# Fitting a Helical Minibinder to ADP-Ribose Pyrophosphatase

The site considered here, on a bacterial ADP-ribose pyrophosphatase, poses a problem of mixed chemistry. Hydrophobic side chains lie among acidic ones, and much of the surface consists of glycine-rich loops that leave polar backbone accessible. A binder must cover the nonpolar parts while compensating any polar group from which it displaces water.

Target sequence: MRAGAAPGRGLRAGSGEVEQGPVAPSHAGFFALDLWHLRHRRFDGEMSPRLTREVFVAGDAVTVLPYDPVRDRVLLVEQLRMGPLGRGDPLPWQLEAIAGRIDPGETPEDAARREAIEEAGLVLGCLKKVAEYYPTPGAVTEYLYSYVALCDLPDGVAGVFGAAEEAEDIKGHLLAFDRLVEVMAAGEIGNAPLLLTVLWLQRERDRLRG

Starting binder, 68 residues: MTEEEKEKKLKKTIDDARRVLTIIGQLMDEYEKKYKNSGDSKKKAKVLRIIGKRIDQLIKYLEEQAKQ

A model of the two together, with the target as the first chain:
Amino acid sequence: MRAGAAPGRGLRAGSGEVEQGPVAPSHAGFFALDLWHLRHRRFDGEMSPRLTREVFVAGDAVTVLPYDPVRDRVLLVEQLRMGPLGRGDPLPWQLEAIAGRIDPGETPEDAARREAIEEAGLVLGCLKKVAEYYPTPGAVTEYLYSYVALCDLPDGVAGVFGAAEEAEDIKGHLLAFDRLVEVMAAGEIGNAPLLLTVLWLQRERDRLRG
Amino acid sequence: MTEEEKEKKLKKTIDDARRVLTIIGQLMDEYEKKYKNSGDSKKKAKVLRIIGKRIDQLIKYLEEQAKQ
Repeated sequence: MRAGAAPGRGLRAGSGEVEQGPVAPSHAGFFALDLWHLRHRRFDGEMSPRLTREVFVAGDAVTVLPYDPVRDRVLLVEQLRMGPLGRGDPLPWQLEAIAGRIDPGETPEDAARREAIEEAGLVLGCLKKVAEYYPTPGAVTEYLYSYVALCDLPDGVAGVFGAAEEAEDIKGHLLAFDRLVEVMAAGEIGNAPLLLTVLWLQRERDRLRG
Repeated sequence: MTEEEKEKKLKKTIDDARRVLTIIGQLMDEYEKKYKNSGDSKKKAKVLRIIGKRIDQLIKYLEEQAKQ
């Protein structure tokens, strides 16, 4: 049953009317590719013709950026990523916030805390929600929850993580906030979740340190 | 480096090492709470290896500070 928008609350003009036809899986692995058939109510009031759309099905995920407001520093992780590699990027390693899929039955906050332990050996403090969003709404189902976590990040906490026997190779980078801004300005951040989170942190940093 | 600067750096190194030890203790507490009895032997082993890596990193950090 479709819920109506409250008066004066929404800018979006979409009607909410979608007639879902057959959905056929084309591939299923770590990701799935589904072929959808549908019609929807157009903005001119007419129903669309029958449309065929490919949908890339990915699990929902979290990112979390550890931030120490006393020492004014973050911990980034670095790892090889298949998106840049598949695109032919000459340097497909990415600097990121800690990231991972949300397990069945897990809240996004629980997933963030679990991933911090498993990827970076950190126990997070207070979580601050940055945003929840579709990184790629054109054809990808992934929904992402991004956080900053208040943490104690003393010298000596950076390092290399992941298990070679599990084919994981993750490097931790301990950076002062001013250095993080320089890294961003230099174009070394190639993913939207970290860019968004750094921009959020620039806006909120004084309040978090206060 | 003056003797005053050396002592201040040593105090900072010791304080940072104590904070890393606190993180290790917190990881051990999380292991006991969430992983030890979970029935997932791969995740248990992974978290134990992460705790070990934190200890190794602490030792390496102290060795590097002692060289300066």

All structures and outcomes described here are computed predictions, and none comes from an experiment. The binder meets the target with two helices. Each step applies its mutations to the template, meaning the best design so far, and is judged against it.

## Step 1: Q57L

Q57L, in helix 2, is predicted to be advantageous. Gln57 hydrogen-bonds to the backbone of target Val160 and rests against target Phe161. Leucine gives up the hydrogen bond but lies against both Gly159 and Phe161, suggesting that nonpolar coverage is worth more on this stretch of loop. The mutation enters the template.

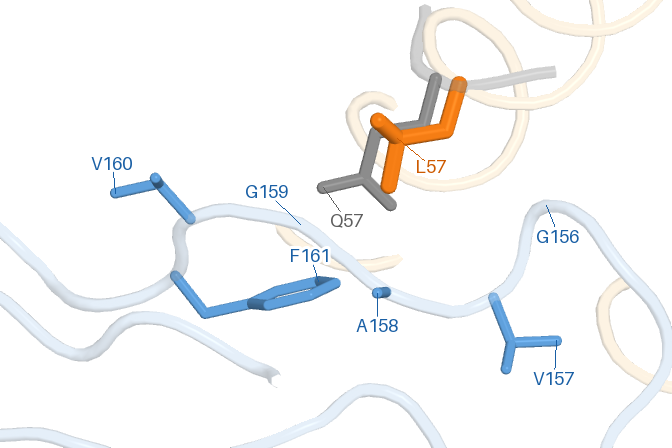
Q57L beside target Gly159, Val160 and Phe161, with the old side chain in gray, the new one in orange and target residues in blue. Only one of the repeated predictions is pictured each time, with dashes for its possible hydrogen bonds; the text counts only contacts that most of the models share.

## Step 2: L27H

In helix 1, L27H is predicted to be severely damaging. Leu27 covers a nonpolar patch formed by target Ile117, Gly121 and Val123. With histidine, the binder cannot be placed reliably on the target, probably because a flat, polar ring suits this patch poorly. The template keeps Leu27.

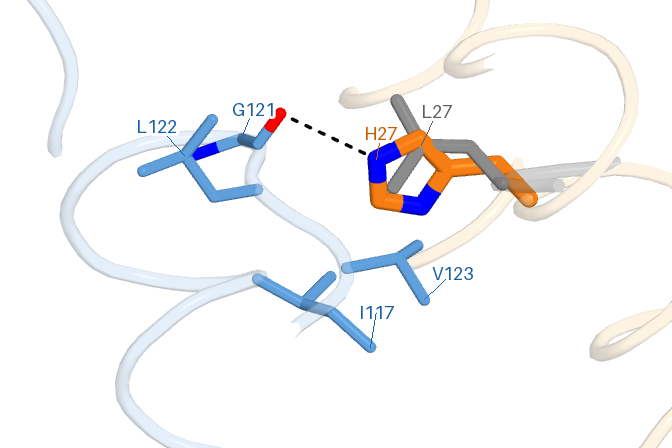
L27H with target Ile117, Gly121 and Val123.

## Step 3: I50Y

The prediction for I50Y, in helix 2, is that it is highly damaging. Ile50 touches target Phe161 in the template, whereas the tyrosine variant has no dependable bound arrangement. A plausible reading is that the aromatic ring is too large for the space available. Isoleucine stays.

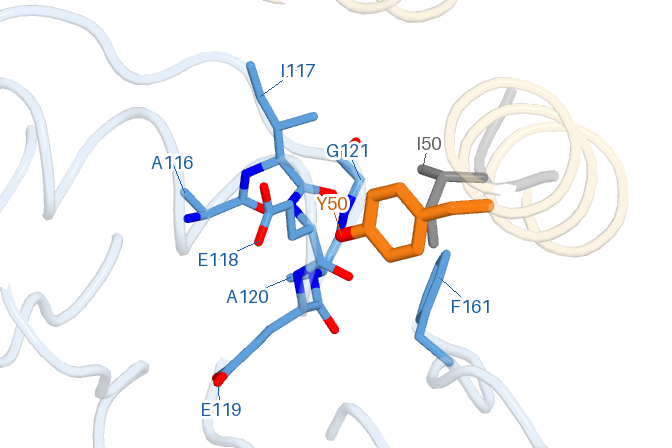
I50Y laid onto the template's pose, near target Ile117, Glu118 and Phe161.

## Step 4: R54V

R54V, also in helix 2, is predicted to be strongly damaging. Arg54 hydrogen-bonds to the backbone of target Ala120, Gly121 and Val157, and lies against target Val157 and Phe161. The valine variant yields no trustworthy complex, presumably because its short side chain can neither reach as far nor donate hydrogen bonds. The template is unchanged.

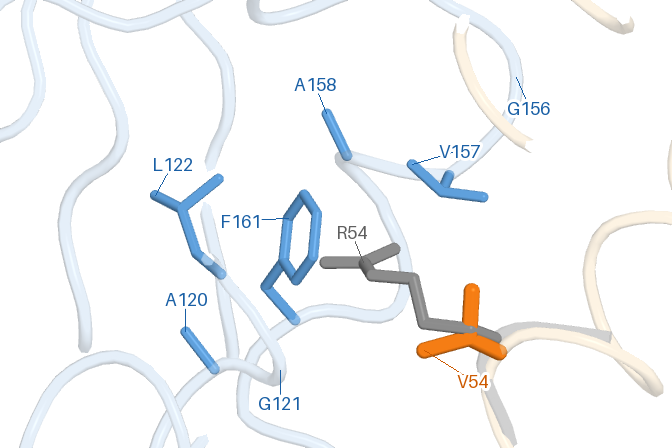
R54V among target Ala120, Gly121, Val157 and Phe161.

## Step 5: Y61N

Toward the end of helix 2, Y61N is predicted to be very damaging. Tyr61 lies over target Asp155 and Gly156, and with asparagine the binder's position becomes uncertain. Glycine leaves the backbone open to a broad ring, and a small amide probably cannot cover the same surface. Tyr61 is retained.

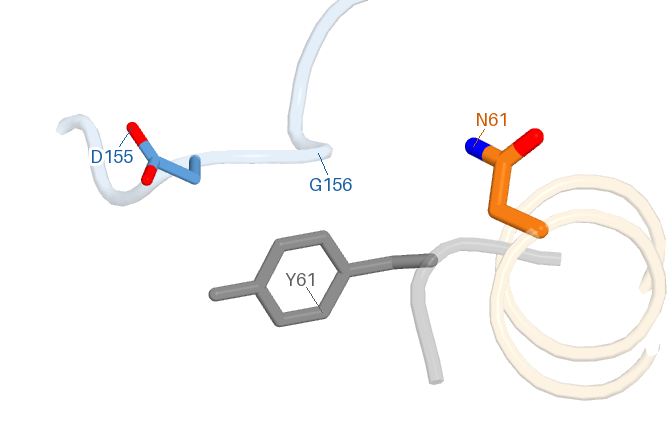
Y61N next to target Asp155 and Gly156.

## Step 6: R19I/S41E

Together, R19I and S41E are predicted to be advantageous. In helix 1, Arg19 forms a salt bridge with target Asp152 and touches target Pro154, but it also approaches the positive charge of target Arg71. Ile19 fits against Asp152 and Pro154 without that repulsion, although binder Ile23 loses contact with Pro154.

Position 41, in helix 2, makes no lasting target contact as serine or glutamate. Relief of repulsion at position 19 is therefore a reasonable explanation, but the pairing prevents crediting either mutation alone. Both join the template.

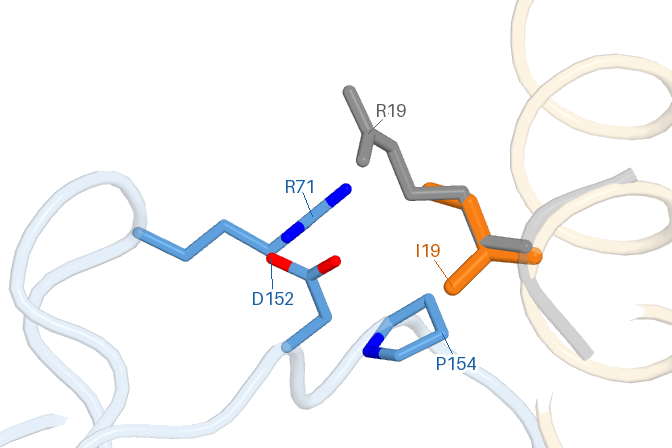
R19I with target Arg71, Asp152 and Pro154.

## Step 7: R49I

R49I is predicted to be tolerated, with essentially no change. Arg49, in helix 2, only grazes target Glu165 in this template, and isoleucine finds no steady partner. Nearby, binder Lys46 gains a salt bridge to target Glu118 and contact with target Ala163, while binder Ile50 replaces Val47 against target Ile117. Position 49 appears peripheral, and with no net gain the template keeps arginine.

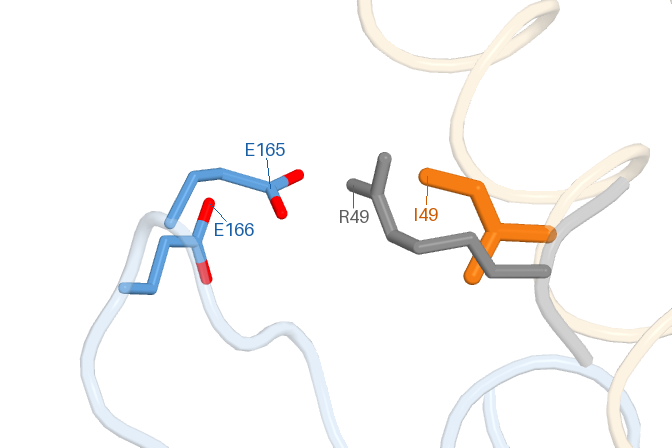
R49I near target Glu165 and Glu166.

## Step 8: K43Q/K46H

The helix 2 pair K43Q/K46H is predicted to be severely damaging. Lys43 forms salt bridges with target Asp103 and Glu118, despite lying near target Arg114, and Lys46 pairs with target Glu168. Both replacements still reach the target: Gln43 hydrogen-bonds to Glu118, while His46 bonds to the Glu118 backbone and touches target Gly162 and Ala163.

These neutral contacts seem unable to replace charge pairing on so acidic a surface, though the share of each mutation is unknown. Both lysines stay.

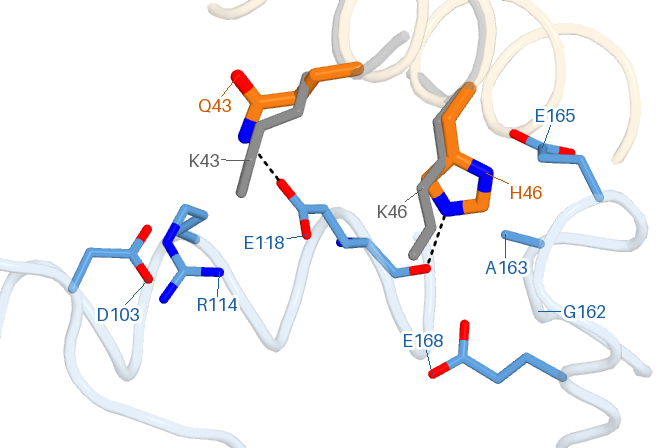
K43Q/K46H with target Asp103, Arg114, Glu118, Gly162, Ala163 and Glu168.

## Step 9: I19K/V20R

In helix 1, I19K/V20R is predicted to be highly damaging. Lys19 keeps isoleucine's contact with target Pro154 but loses that with target Asp152. Val20 only brushes the target loop, whereas Arg20 hydrogen-bonds to the backbone of its Asp155 and rests on Gly156. Among several shifts in helix 2, binder Tyr61 loses contact with Gly156.

Renewed positive charge near target Arg71 may be responsible, as may competition between Arg20 and Tyr61, but this variant cannot distinguish them. Neither mutation is carried forward.

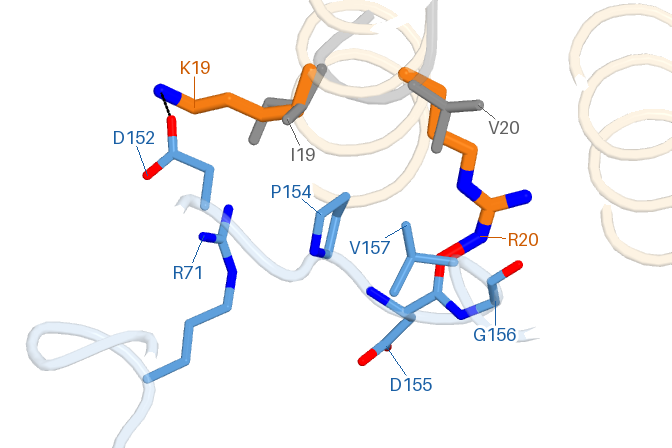
I19K/V20R beside target Arg71, Asp152, Pro154, Asp155 and Gly156.

## Step 10: L27Q

A strongly damaging effect is predicted for L27Q. Where leucine sits on target Ile117, Gly121 and Val123, glutamine leaves the binder without a well-defined placement. Because a flexible amide fares badly just as histidine's rigid ring does, polarity is the likely common cause. Leu27 remains.

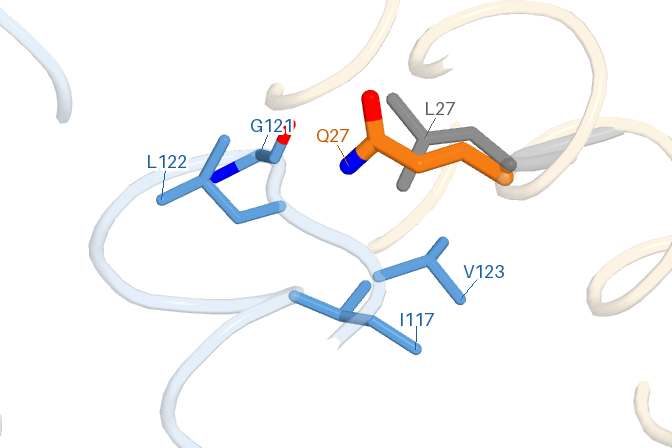
L27Q superimposed on the template's pose, with target Ile117, Gly121 and Val123.

## Step 11: V20H

V20H is predicted to be advantageous. Valine makes only glancing contact with target Pro154, Asp155 and Val157. Histidine settles against Pro154 and Gly156 of that loop and hydrogen-bonds to the Asp155 backbone. Helix 2 also adjusts: Lys46 pairs with target Glu118 and Ile50 meets target Ile117 and Glu118, while Val47 leaves Ile117 and Arg54 leaves target Phe161.

Arg20 makes a similar hydrogen bond in step 9, so that bond alone does not ensure a gain. The compact ring's fit against Pro154, or the retention of binder Ile19, may make the difference. His20 enters the template.

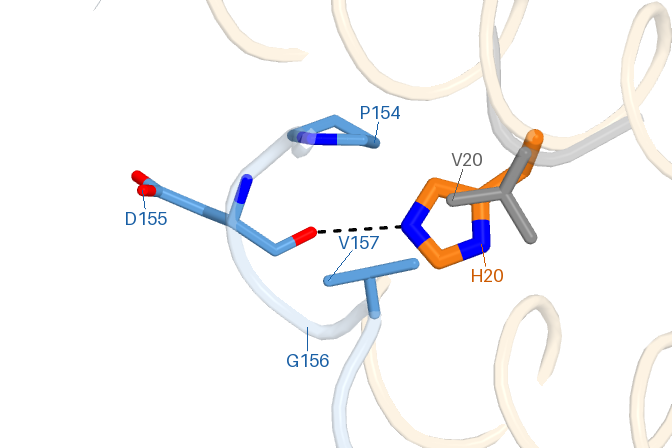
V20H alongside target Pro154, Asp155, Gly156 and Val157.

## Step 12: R54I

R54I is predicted to be very damaging. Isoleucine touches target Gly121 and Phe161 but cannot reproduce arginine's hydrogen bonds to the target backbone. Helix 1 gains some packing, while binder Lys46 and Arg49 lose their salt bridges to target Glu118 and Glu165, respectively. Nonpolar contact at position 54 seems a poor substitute for hydrogen bonding, and Arg54 stays.

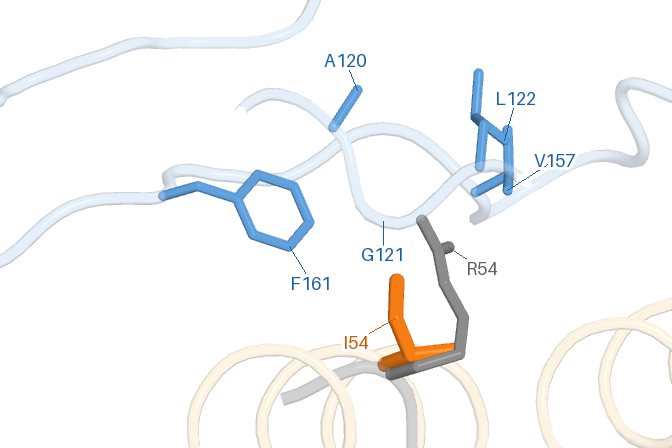
R54I with target Ala120, Gly121, Val157 and Phe161.

## Step 13: R54Y

At the same position, R54Y is predicted to be severely damaging. Tyrosine lies against target Val157 and Val160, but the backbone hydrogen bonds again disappear. Binder Leu27 and Ile50 both lose target Ile117, and new contacts elsewhere, including a hydrogen bond from binder Tyr35 to target Glu118, do not compensate.

Taken together, the valine, isoleucine and tyrosine variants suggest that this position needs a guanidinium group to bridge separate stretches of backbone. The template retains arginine.

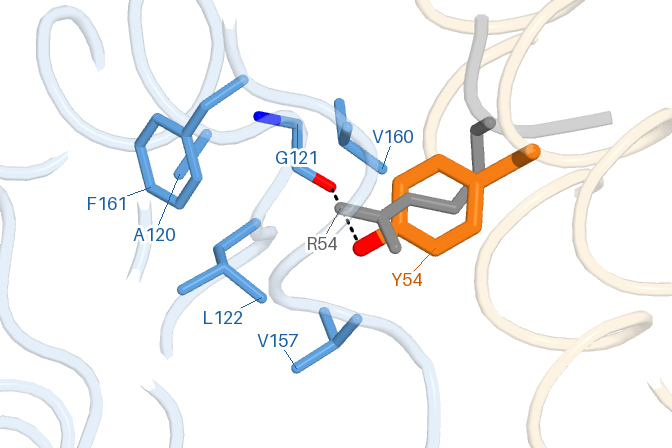
R54Y among target Ala120, Gly121, Val157 and Val160.

## Step 14: L57V

The prediction for L57V is that it is tolerated, leaving the design about level with the template. Valine keeps leucine's contact with target Phe161 but loses target Gly159. Meanwhile, binder Arg54 regains Phe161 and binder His20 reaches target Val157. An aliphatic group beside Phe161 may thus matter more than its exact length. The template keeps Leu57.

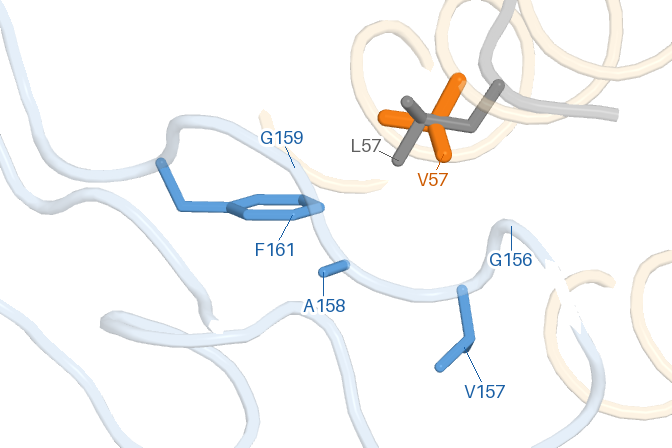
L57V beside target Gly159 and Phe161.

## Step 15: I50V

I50V is predicted to be tolerated, with no appreciable change. Ile50 touches target Ile117, Glu118 and Phe161, while valine reaches only Ile117. The contacts do not explain why this loss costs so little. Comparison with step 3 suggests that the position accepts a smaller branched side chain far more readily than a large aromatic one. Ile50 is kept.

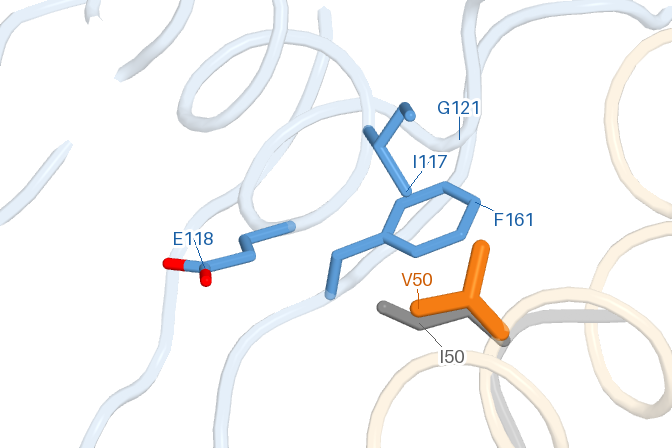
I50V with target Ile117, Glu118 and Phe161.

## The resulting design

The best design overall is the template from step 11, which carries R19I/V20H/S41E/Q57L. In combination, these mutations are predicted to be strongly advantageous relative to the start, and the interface is modelled with confidence.

Final sequence: MTEEEKEKKLKKTIDDARIHLTIIGQLMDEYEKKYKNSGDEKKKAKVLRIIGKRIDLLIKYLEEQAKQ

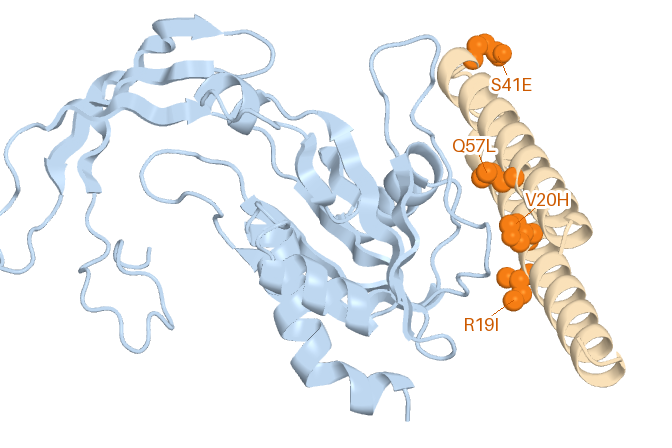
The whole final complex, with the target in pale blue, the binder in pale orange and side chains that differ from the start as orange spheres.

## What this target wants from a binder

The predictions favor an interface built around binder Leu27, Arg54 and Tyr61. Leucine covers the target's nonpolar patch at Ile117, Gly121 and Val123, arginine hydrogen-bonds to its backbone at Ala120, Gly121 and Val157, and tyrosine rests on its Asp155 loop. Lysines at binder positions 43 and 46, examined only as a pair, complement target Glu118 and Glu168.

Around this core, the predictions favor modest aliphatic side chains on the binder: isoleucine or valine at 50, and leucine or valine at 57. Against target Pro154 they favor histidine at 20 and probably isoleucine at 19, while position 49 appears permissive.

The changes to avoid are polar residues at 27, a bulky ring at 50, a small amide at 61, replacement of Arg54, joint removal of the lysine charges, and positive charges at 19 and 20 together.